Designing a nanobody against a helix-turn-helix regulator

Our target was a helix-turn-helix transcriptional regulator from Bacteroidota. The site was a mostly helical surface, with a hydrophobic patch bordered by polar and charged side chains. Every structure and binding effect I'll describe was computed rather than measured in a laboratory.

Here is the target: MKTNACSFNKNPHPSPSASLKAIADTIYVIGGKWRLQIIVAVSERPRRFNELQRLLTGISARVLSNELKELELIGFIVRRVDAQTTPVLINYTLADYSFSLHEVVQAMIRWGLSHQELVKHSKP

And the starting nanobody, numbered sequentially rather than by an antibody scheme: QVKLEESGGGLVQAGGSLRLSCAASERSNGFYAMAWFRQAPGAEREFVAVIKLLTDTKYYADSVKGRFTISRDNAKVTVYLQMNNLKREDTAVYFCAVQKRWGEYDISDDYDYWGQGTQVTVSS

Computed backbone of the complex, before any changes:
Amino acid sequence: MKTNACSFNKNPHPSPSASLKAIADTIYVIGGKWRLQIIVAVSERPRRFNELQRLLTGISARVLSNELKELELIGFIVRRVDAQTTPVLINYTLADYSFSLHEVVQAMIRWGLSHQELVKHSKP
Amino acid sequence: QVKLEESGGGLVQAGGSLRLSCAASERSNGFYAMAWFRQAPGAEREFVAVIKLLTDTKYYADSVKGRFTISRDNAKVTVYLQMNNLKREDTAVYFCAVQKRWGEYDISDDYDYWGQGTQVTVSS
Repeated sequence: MKTNACSFNKNPHPSPSASLKAIADTIYVIGGKWRLQIIVAVSERPRRFNELQRLLTGISARVLSNELKELELIGFIVRRVDAQTTPVLINYTLADYSFSLHEVVQAMIRWGLSHQELVKHSKP
Repeated sequence: QVKLEESGGGLVQAGGSLRLSCAASERSNGFYAMAWFRQAPGAEREFVAVIKLLTDTKYYADSVKGRFTISRDNAKVTVYLQMNNLKREDTAVYFCAVQKRWGEYDISDDYDYWGQGTQVTVSS
């Protein structure tokens, strides 16, 4: 089955200005150096703060703390307290809304891998 | 409530191939993972393969690495298991499972919804 022919894209086909606004809104929510990286790291398994800091090489504790607070506020992650452990375990998990990003995450991964190959083959 | 329907099982000679499919009854961007487990007669259910649905990260049981490939259809919540170079010890009922809440990917009790299973029989 071809994706375009019988079921087709229902569109709408956004105007250029609507497309620009949609991209701007997207960047406002998930843009920046760290947000999507945090979401991806948390999507693999629950992560503690220090684990995220190790995975995200170069992030400061202050920046990570701010990003986690914003991601929680937006609704992409959940801060979870496991009071049954000693000491109390705090970790970050993926909120359900984050799965709406699947197509975006896949497109970025595909493009990023393709770009990486291009750069490898045109090394100065 | 998620309903899962497996298909593609059957009888195949050793060295042959089969492709299993698992279709979910609802579109869901909220599935954490989809996986295949299998159960041979008289044995416990064992993990085969999983795909993490935000990133398409994949994990396999050691017994099937290099022979089995899990994949998904981006347009639907359908997961496939391509099984190549089948061996007699691959004979089992194969179950599709969905992890809607966070859990360990290779532990059957951490999966929320299960299909009815499809029989795969590998003859010598």

At the outset, the binder's CDR1 loop lay against target Leu94 and Phe99. CDR2 reached from target Val40, Ser43 and Glu44 across to His102, Val105 and Gln106, while CDR3 rested on target Arg45 and Pro46. Each mutant was made from the best design so far, which I'll call the current lead.

The first mutant, with tyrosine in place of Leu54 in CDR2, was a weaker predicted binder than the start. The leucine had nestled among target Ser43, Phe99, His102 and Val105, with its backbone hydrogen-bonded to Gln106. The mutant could not be placed reliably on the target, perhaps because a rigid ring with a polar tip fitted poorly into that largely hydrophobic hollow.

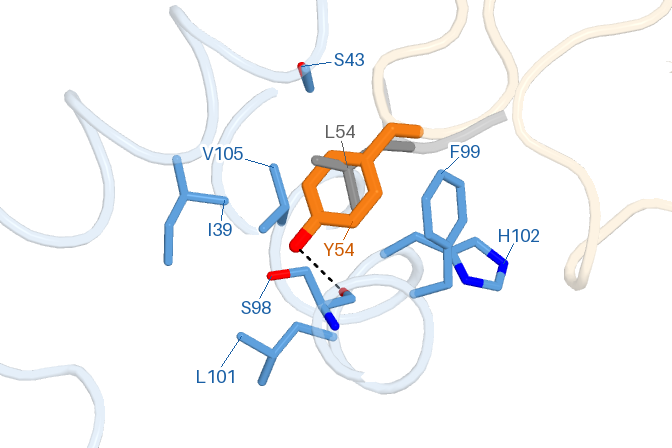
Tyrosine in place of Leu54, with the old side chain gray, the new one orange, and target residues including Ser43, Phe99 and Val105 blue. Throughout, dashed lines are the polar contacts of just the one model drawn; the text follows the consensus of the predictions, so the two can differ.

The sequence with leucine in place of Gly30, in CDR1, was predicted to bind more loosely. The glycine had only grazed target Phe99, and with leucine no dependable arrangement emerged. A bulky hydrophobic group may have been unwelcome so near the target's charged Asp96.

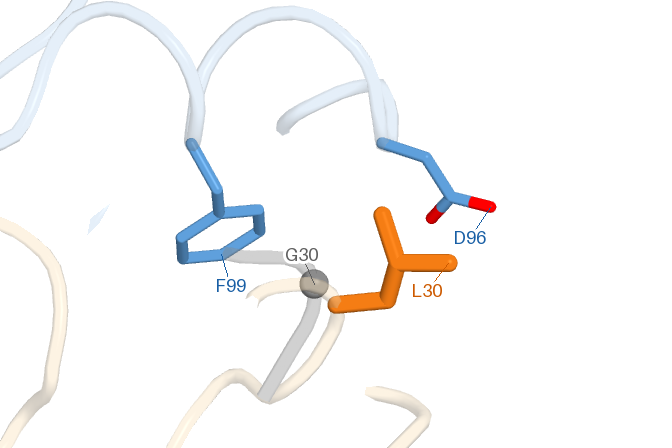
Leucine in place of Gly30, beside target Asp96 and Phe99.

Together, aspartate in place of Asn29, glycine in place of Leu53 and isoleucine in place of Leu54 were computed to be binding-neutral. Position 29 let go of target Phe99, while Gly53 kept the backbone hydrogen bond to target His102, which needed no side chain. Ile54, aliphatic like leucine, occupied much the same hollow, and the binder's framework Lys76 gained a salt bridge to target Glu103. Gains and losses may have cancelled, and the start remained the current lead.

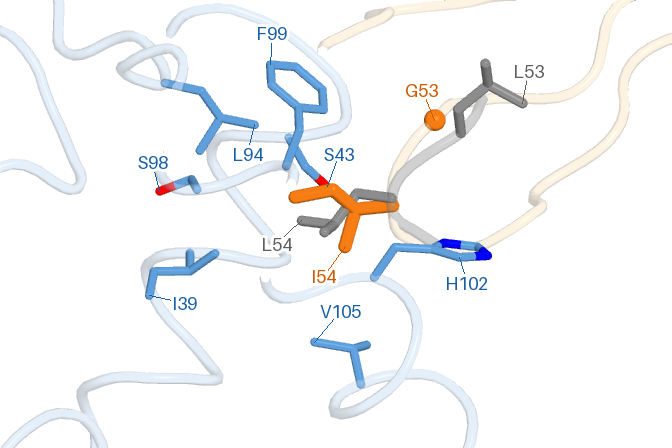
Isoleucine in place of Leu54 and glycine in place of Leu53, with target Ser43, Leu94, Phe99 and His102.

With tyrosine in place of Phe31, arginine in place of Leu54 and serine in place of Asp56, predicted binding was severely impaired. Phe31 had merely brushed target Phe99, whereas Asp56 had hydrogen-bonded to target His102. The new complex was too uncertain to interpret. Putting a charge into the leucine's hollow was a plausible cause, though arginine was never tested alone.

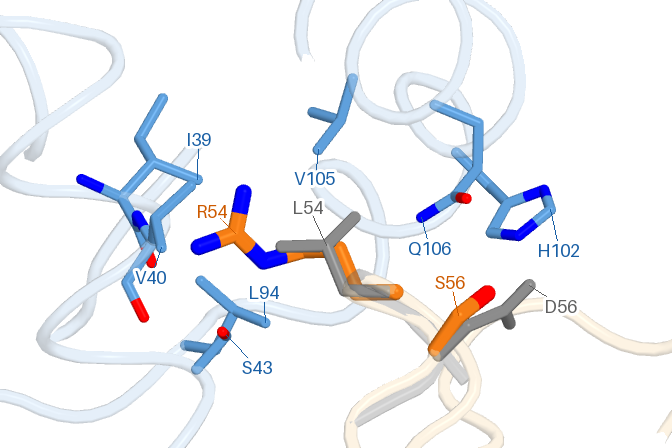
Arginine in place of Leu54 and serine in place of Asp56, laid onto the earlier design's pose near target Ser43, His102 and Gln106.

The mutant with arginine in place of Asn29, set against the current lead, was an equivalent binder in the predictions. The asparagine had leaned on target Phe99, and the long, charged arginine found no lasting partner, suggesting that the original contact was worth little.

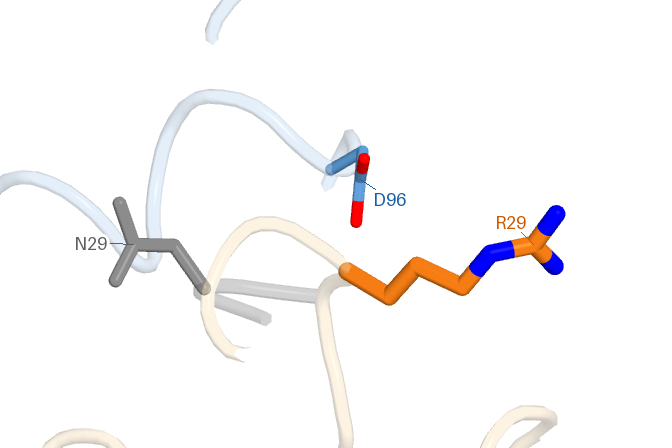
Arginine in place of Asn29 near target Asp96, with the old binder laid onto the new pose.

The sequence containing phenylalanine in place of Asn29 bound with unchanged tightness, as modelled. Its ring lay against target Phe99, as the asparagine had. Aromatic rings often pair favorably, but this pairing brought no evident advantage.

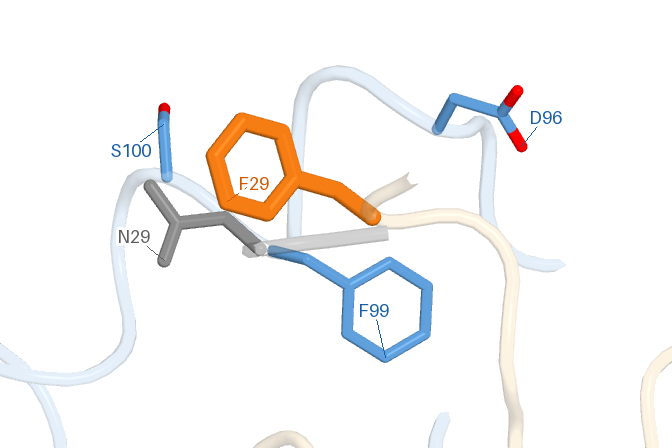
Phenylalanine in place of Asn29, with target Asp96, Phe99 and Ser100.

Applied to the current lead, threonine in place of Lys52 strongly disfavored predicted binding. This CDR2 lysine had donated a hydrogen bond to the backbone of target Glu44. Threonine was probably too short to span that gap, and the mutant had no well-defined position on the target.

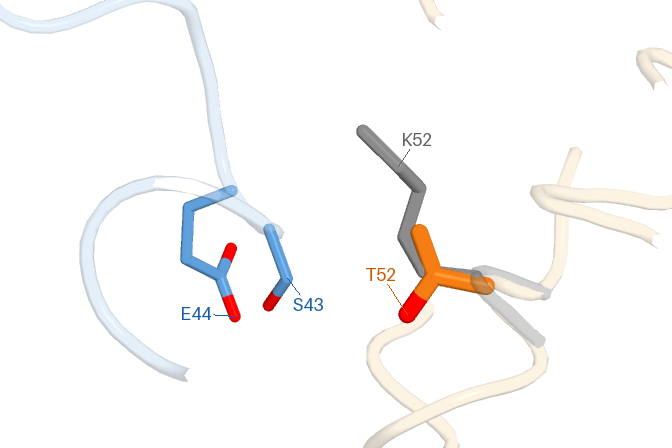
Threonine in place of Lys52, with target Ser43 and Glu44.

With serine in place of Asn29, computed binding was preserved. The small serine gave up target Phe99 and just skimmed Asp96, again suggesting that little depended on this side chain. The starting sequence stayed on as the current lead.

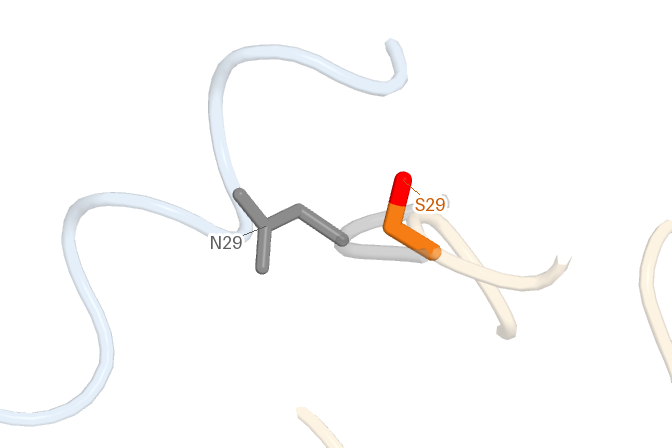
Serine in place of Asn29, with the old binder laid onto the new pose and no target residue close enough to draw.

The mutant with tryptophan in place of Tyr32, in CDR1, was a stronger predicted binder and became the current lead. Both side chains sat against target Leu94 and Phe99. Since the partners were the same, the likely explanation was that the broader indole ring covered this hydrophobic surface more fully.

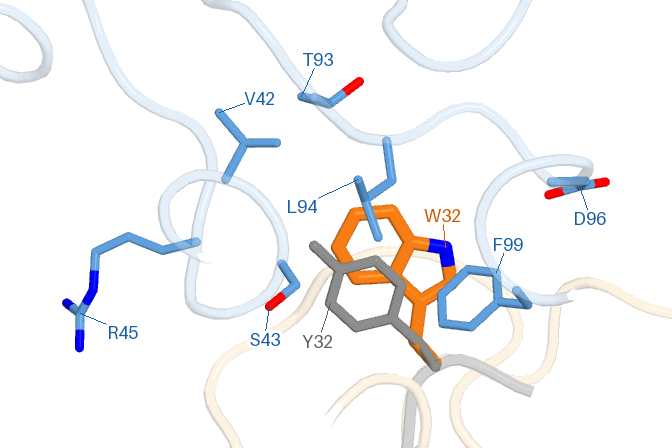
Tryptophan in place of Tyr32, with target residues including Ser43, Leu94 and Phe99.

The sequence carrying valine in place of Thr55, asparagine in place of Asp56 and glutamate in place of Tyr59 was expected to bind far more loosely. In the current lead, Thr55 had touched target Val40, Asp56 had rested on target Gln106, and Tyr59 had hydrogen-bonded to target Glu44. No trustworthy complex emerged. The new glutamate may have been repelled by Glu44, but its effect could not be separated from the others.

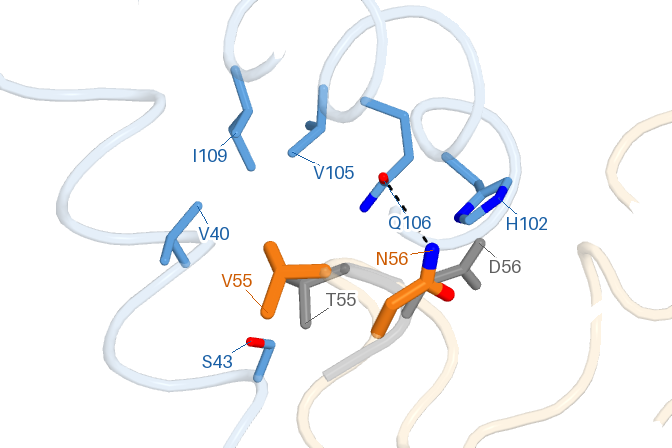
Valine in place of Thr55 and asparagine in place of Asp56, near target Val40, His102 and Gln106.

Valine in place of Trp32, isoleucine in place of Thr55 and proline in place of Asp56 together heavily disfavored modelled binding. The nanobody's placement became uncertain. Valine offered much less surface for target Leu94 and Phe99, and proline could have distorted the backbone through which Thr55 hydrogen-bonded to target Gln106. Any of the substitutions might have contributed.

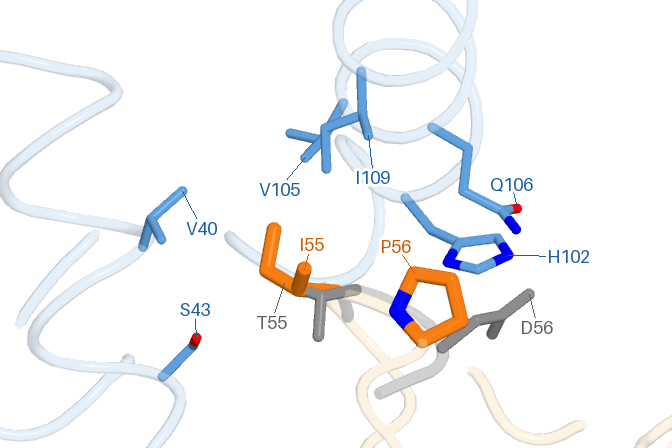
Isoleucine in place of Thr55 and proline in place of Asp56, near target Val40, Gln106 and Ile109.

With tyrosine in place of Trp32, leucine in place of Thr55 and leucine in place of Trp102, predicted binding was greatly impaired. The binder's Trp102, in CDR3, had lain across target Arg45 and Pro46 and hydrogen-bonded to the Glu44 backbone. Leucine had neither the flat face nor the side-chain donor for that job, and the mutant found no convincing fit. Tyr32 had been workable at the start, so one or both leucines probably added to the loss.

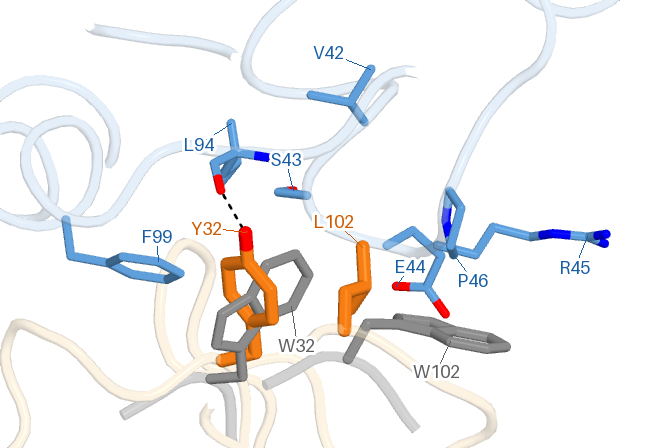
Leucine in place of Trp102 and tyrosine in place of Trp32, with target Arg45, Pro46, Leu94 and Phe99.

The mutant with glutamine in place of Asn29, tyrosine in place of Gly30 and valine in place of Trp32 was a much weaker computed binder than the current lead. Its contacts could not be assigned with confidence. Asn29 had lacked a regular partner in that lead, so suspicion fell on removing the large ring from target Leu94 and Phe99, or on crowding target Asp96 and Phe99 with tyrosine.

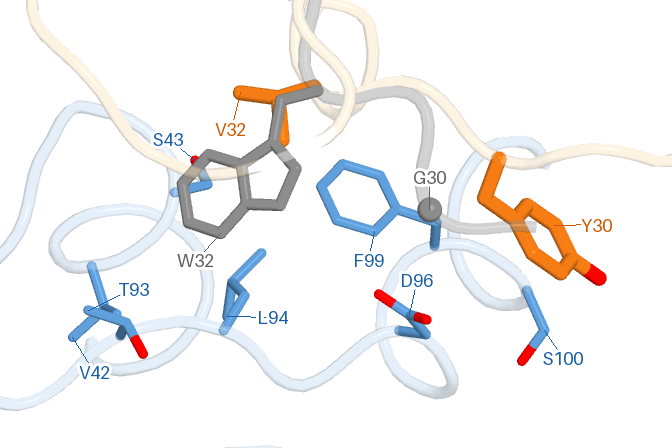
Valine in place of Trp32 and tyrosine in place of Gly30, with target Leu94, Asp96 and Phe99.

The sequence containing tyrosine in place of Arg27, asparagine in place of Gly30 and glycine in place of Leu53 was predicted to bind far more tightly, and all three were carried forward. Position 27 had no stable contact before or after. Asn30 settled against target Phe99, which the glycine had only grazed, while position 53 lost its backbone hydrogen bond to target His102.

Their neighbors shifted too. The binder's Trp32 now reached target Ser43 and Arg45, and its Leu54 backbone hydrogen-bonded to Ser43, although Leu54 and Thr55 lost their respective contacts with target Ile39 and Val40. A flexible glycine may have helped the loops resettle, but Gly53 had also appeared in a neutral mutant, and no single substitution could be credited.

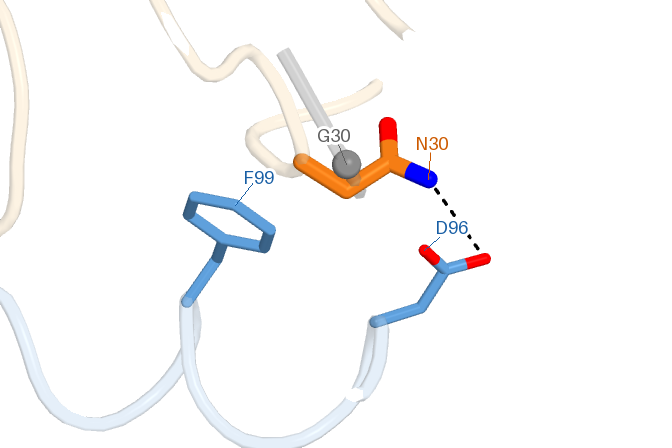
Asparagine in place of Gly30, beside target Asp96 and Phe99.

Applied to this new lead, threonine in place of Ser28 was neutral for predicted binding and was not kept. Neither small hydroxyl side chain engaged the target consistently. A hydrogen bond appeared between the binder's Thr57 and target Glu44, without apparent benefit.

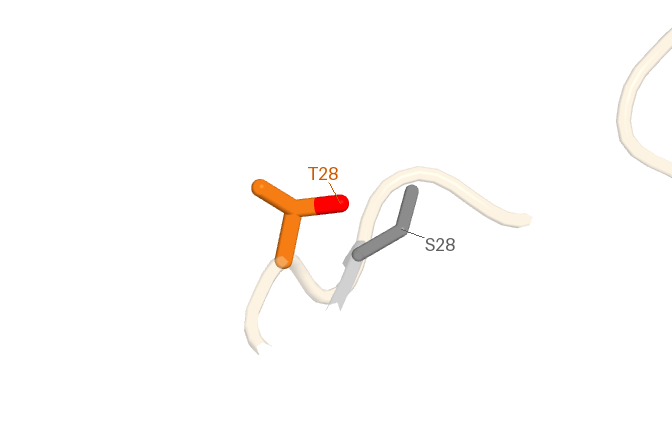
Threonine in place of Ser28, with no target residue close enough to draw.

With threonine in place of Asn29, modelled binding was preserved, and the current lead stayed as it was. The asparagine had lightly touched target Phe99 and Ser100, and threonine brushed only Phe99, so little contact was at stake.

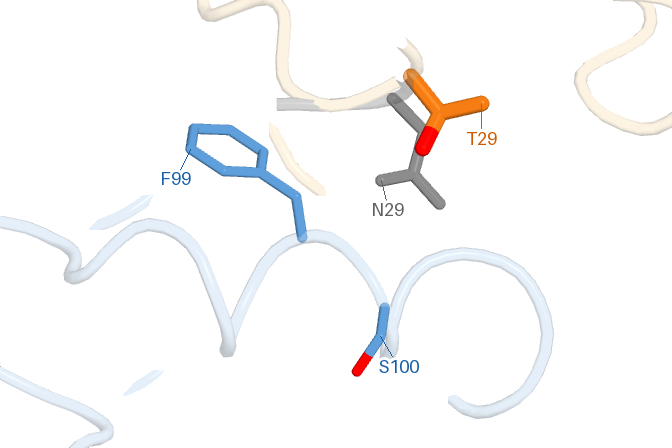
Threonine in place of Asn29, near target Phe99 and Ser100.

The mutant with glycine in place of Asp56 was a stronger predicted binder than the current lead and replaced it. The aspartate had hydrogen-bonded to target His102 and pressed against both His102 and Gln106, whereas glycine scarcely reached Gln106. The binder's Asn29 took up packing and hydrogen bonding with His102, and Leu54 regained target Ile39. Meanwhile, Asn30 left target Phe99, Trp32 left target Arg45, and Leu54 lost its backbone bond to target Ser43. These exchanges did not clearly explain the gain, though removing the side chain may have let the loops seat more comfortably.

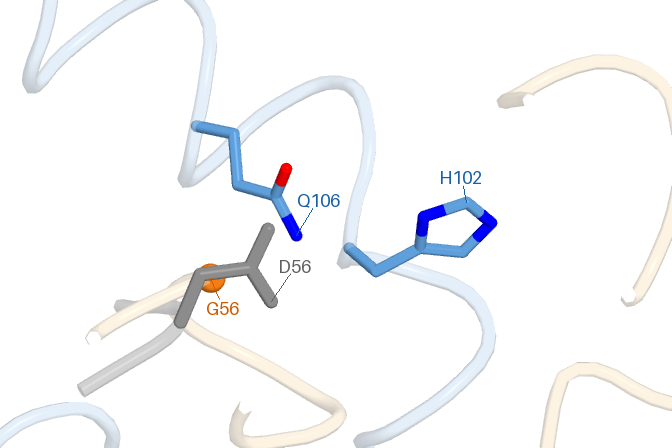
Glycine in place of Asp56, with target His102 and Gln106.

That mutant was the best design overall, carrying Tyr27, Asn30, Trp32, Gly53 and Gly56. Its interface was modelled with confidence, and its predicted binding was far better than the start's.

Here is its sequence: QVKLEESGGGLVQAGGSLRLSCAASEYSNNFWAMAWFRQAPGAEREFVAVIKGLTGTKYYADSVKGRFTISRDNAKVTVYLQMNNLKREDTAVYFCAVQKRWGEYDISDDYDYWGQGTQVTVSS

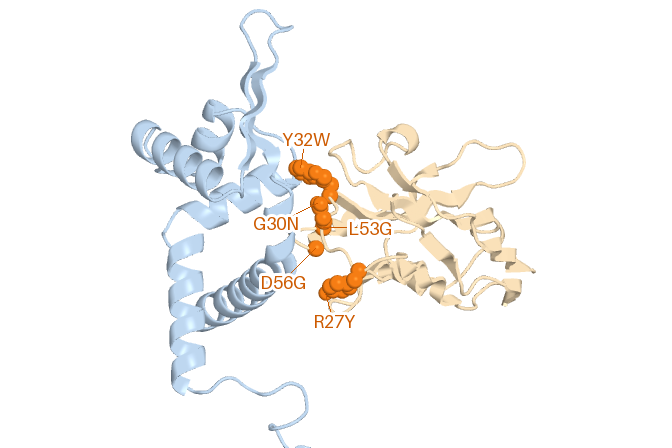
The whole final complex, with the target pale blue, the binder pale orange, and side chains that differ from the start as orange spheres.

So what did this target want from a binder? The predictions favored an aliphatic side chain at binder position 54, among target Ile39, Phe99 and Val105, and a broad aromatic at 32, over target Leu94 and Phe99. They favored keeping the long Lys52 to reach the backbone of target Glu44. The binder's Thr55, on target Val40 and Ile109, its Tyr59, bonded to Glu44, and its Trp102, across Arg45 and Pro46, also looked worth keeping, though they were changed only in combinations.

Glycine was favored at binder position 56, while Tyr27, Asn30 and Gly53 were favored as a group. The substitutions tried singly at 28 and 29 made little difference. The predictions argued against tyrosine at 54, leucine at 30 and shortening Lys52 to threonine, and, less directly, against a charge at 54, a small side chain at 32 or an acid facing target Glu44.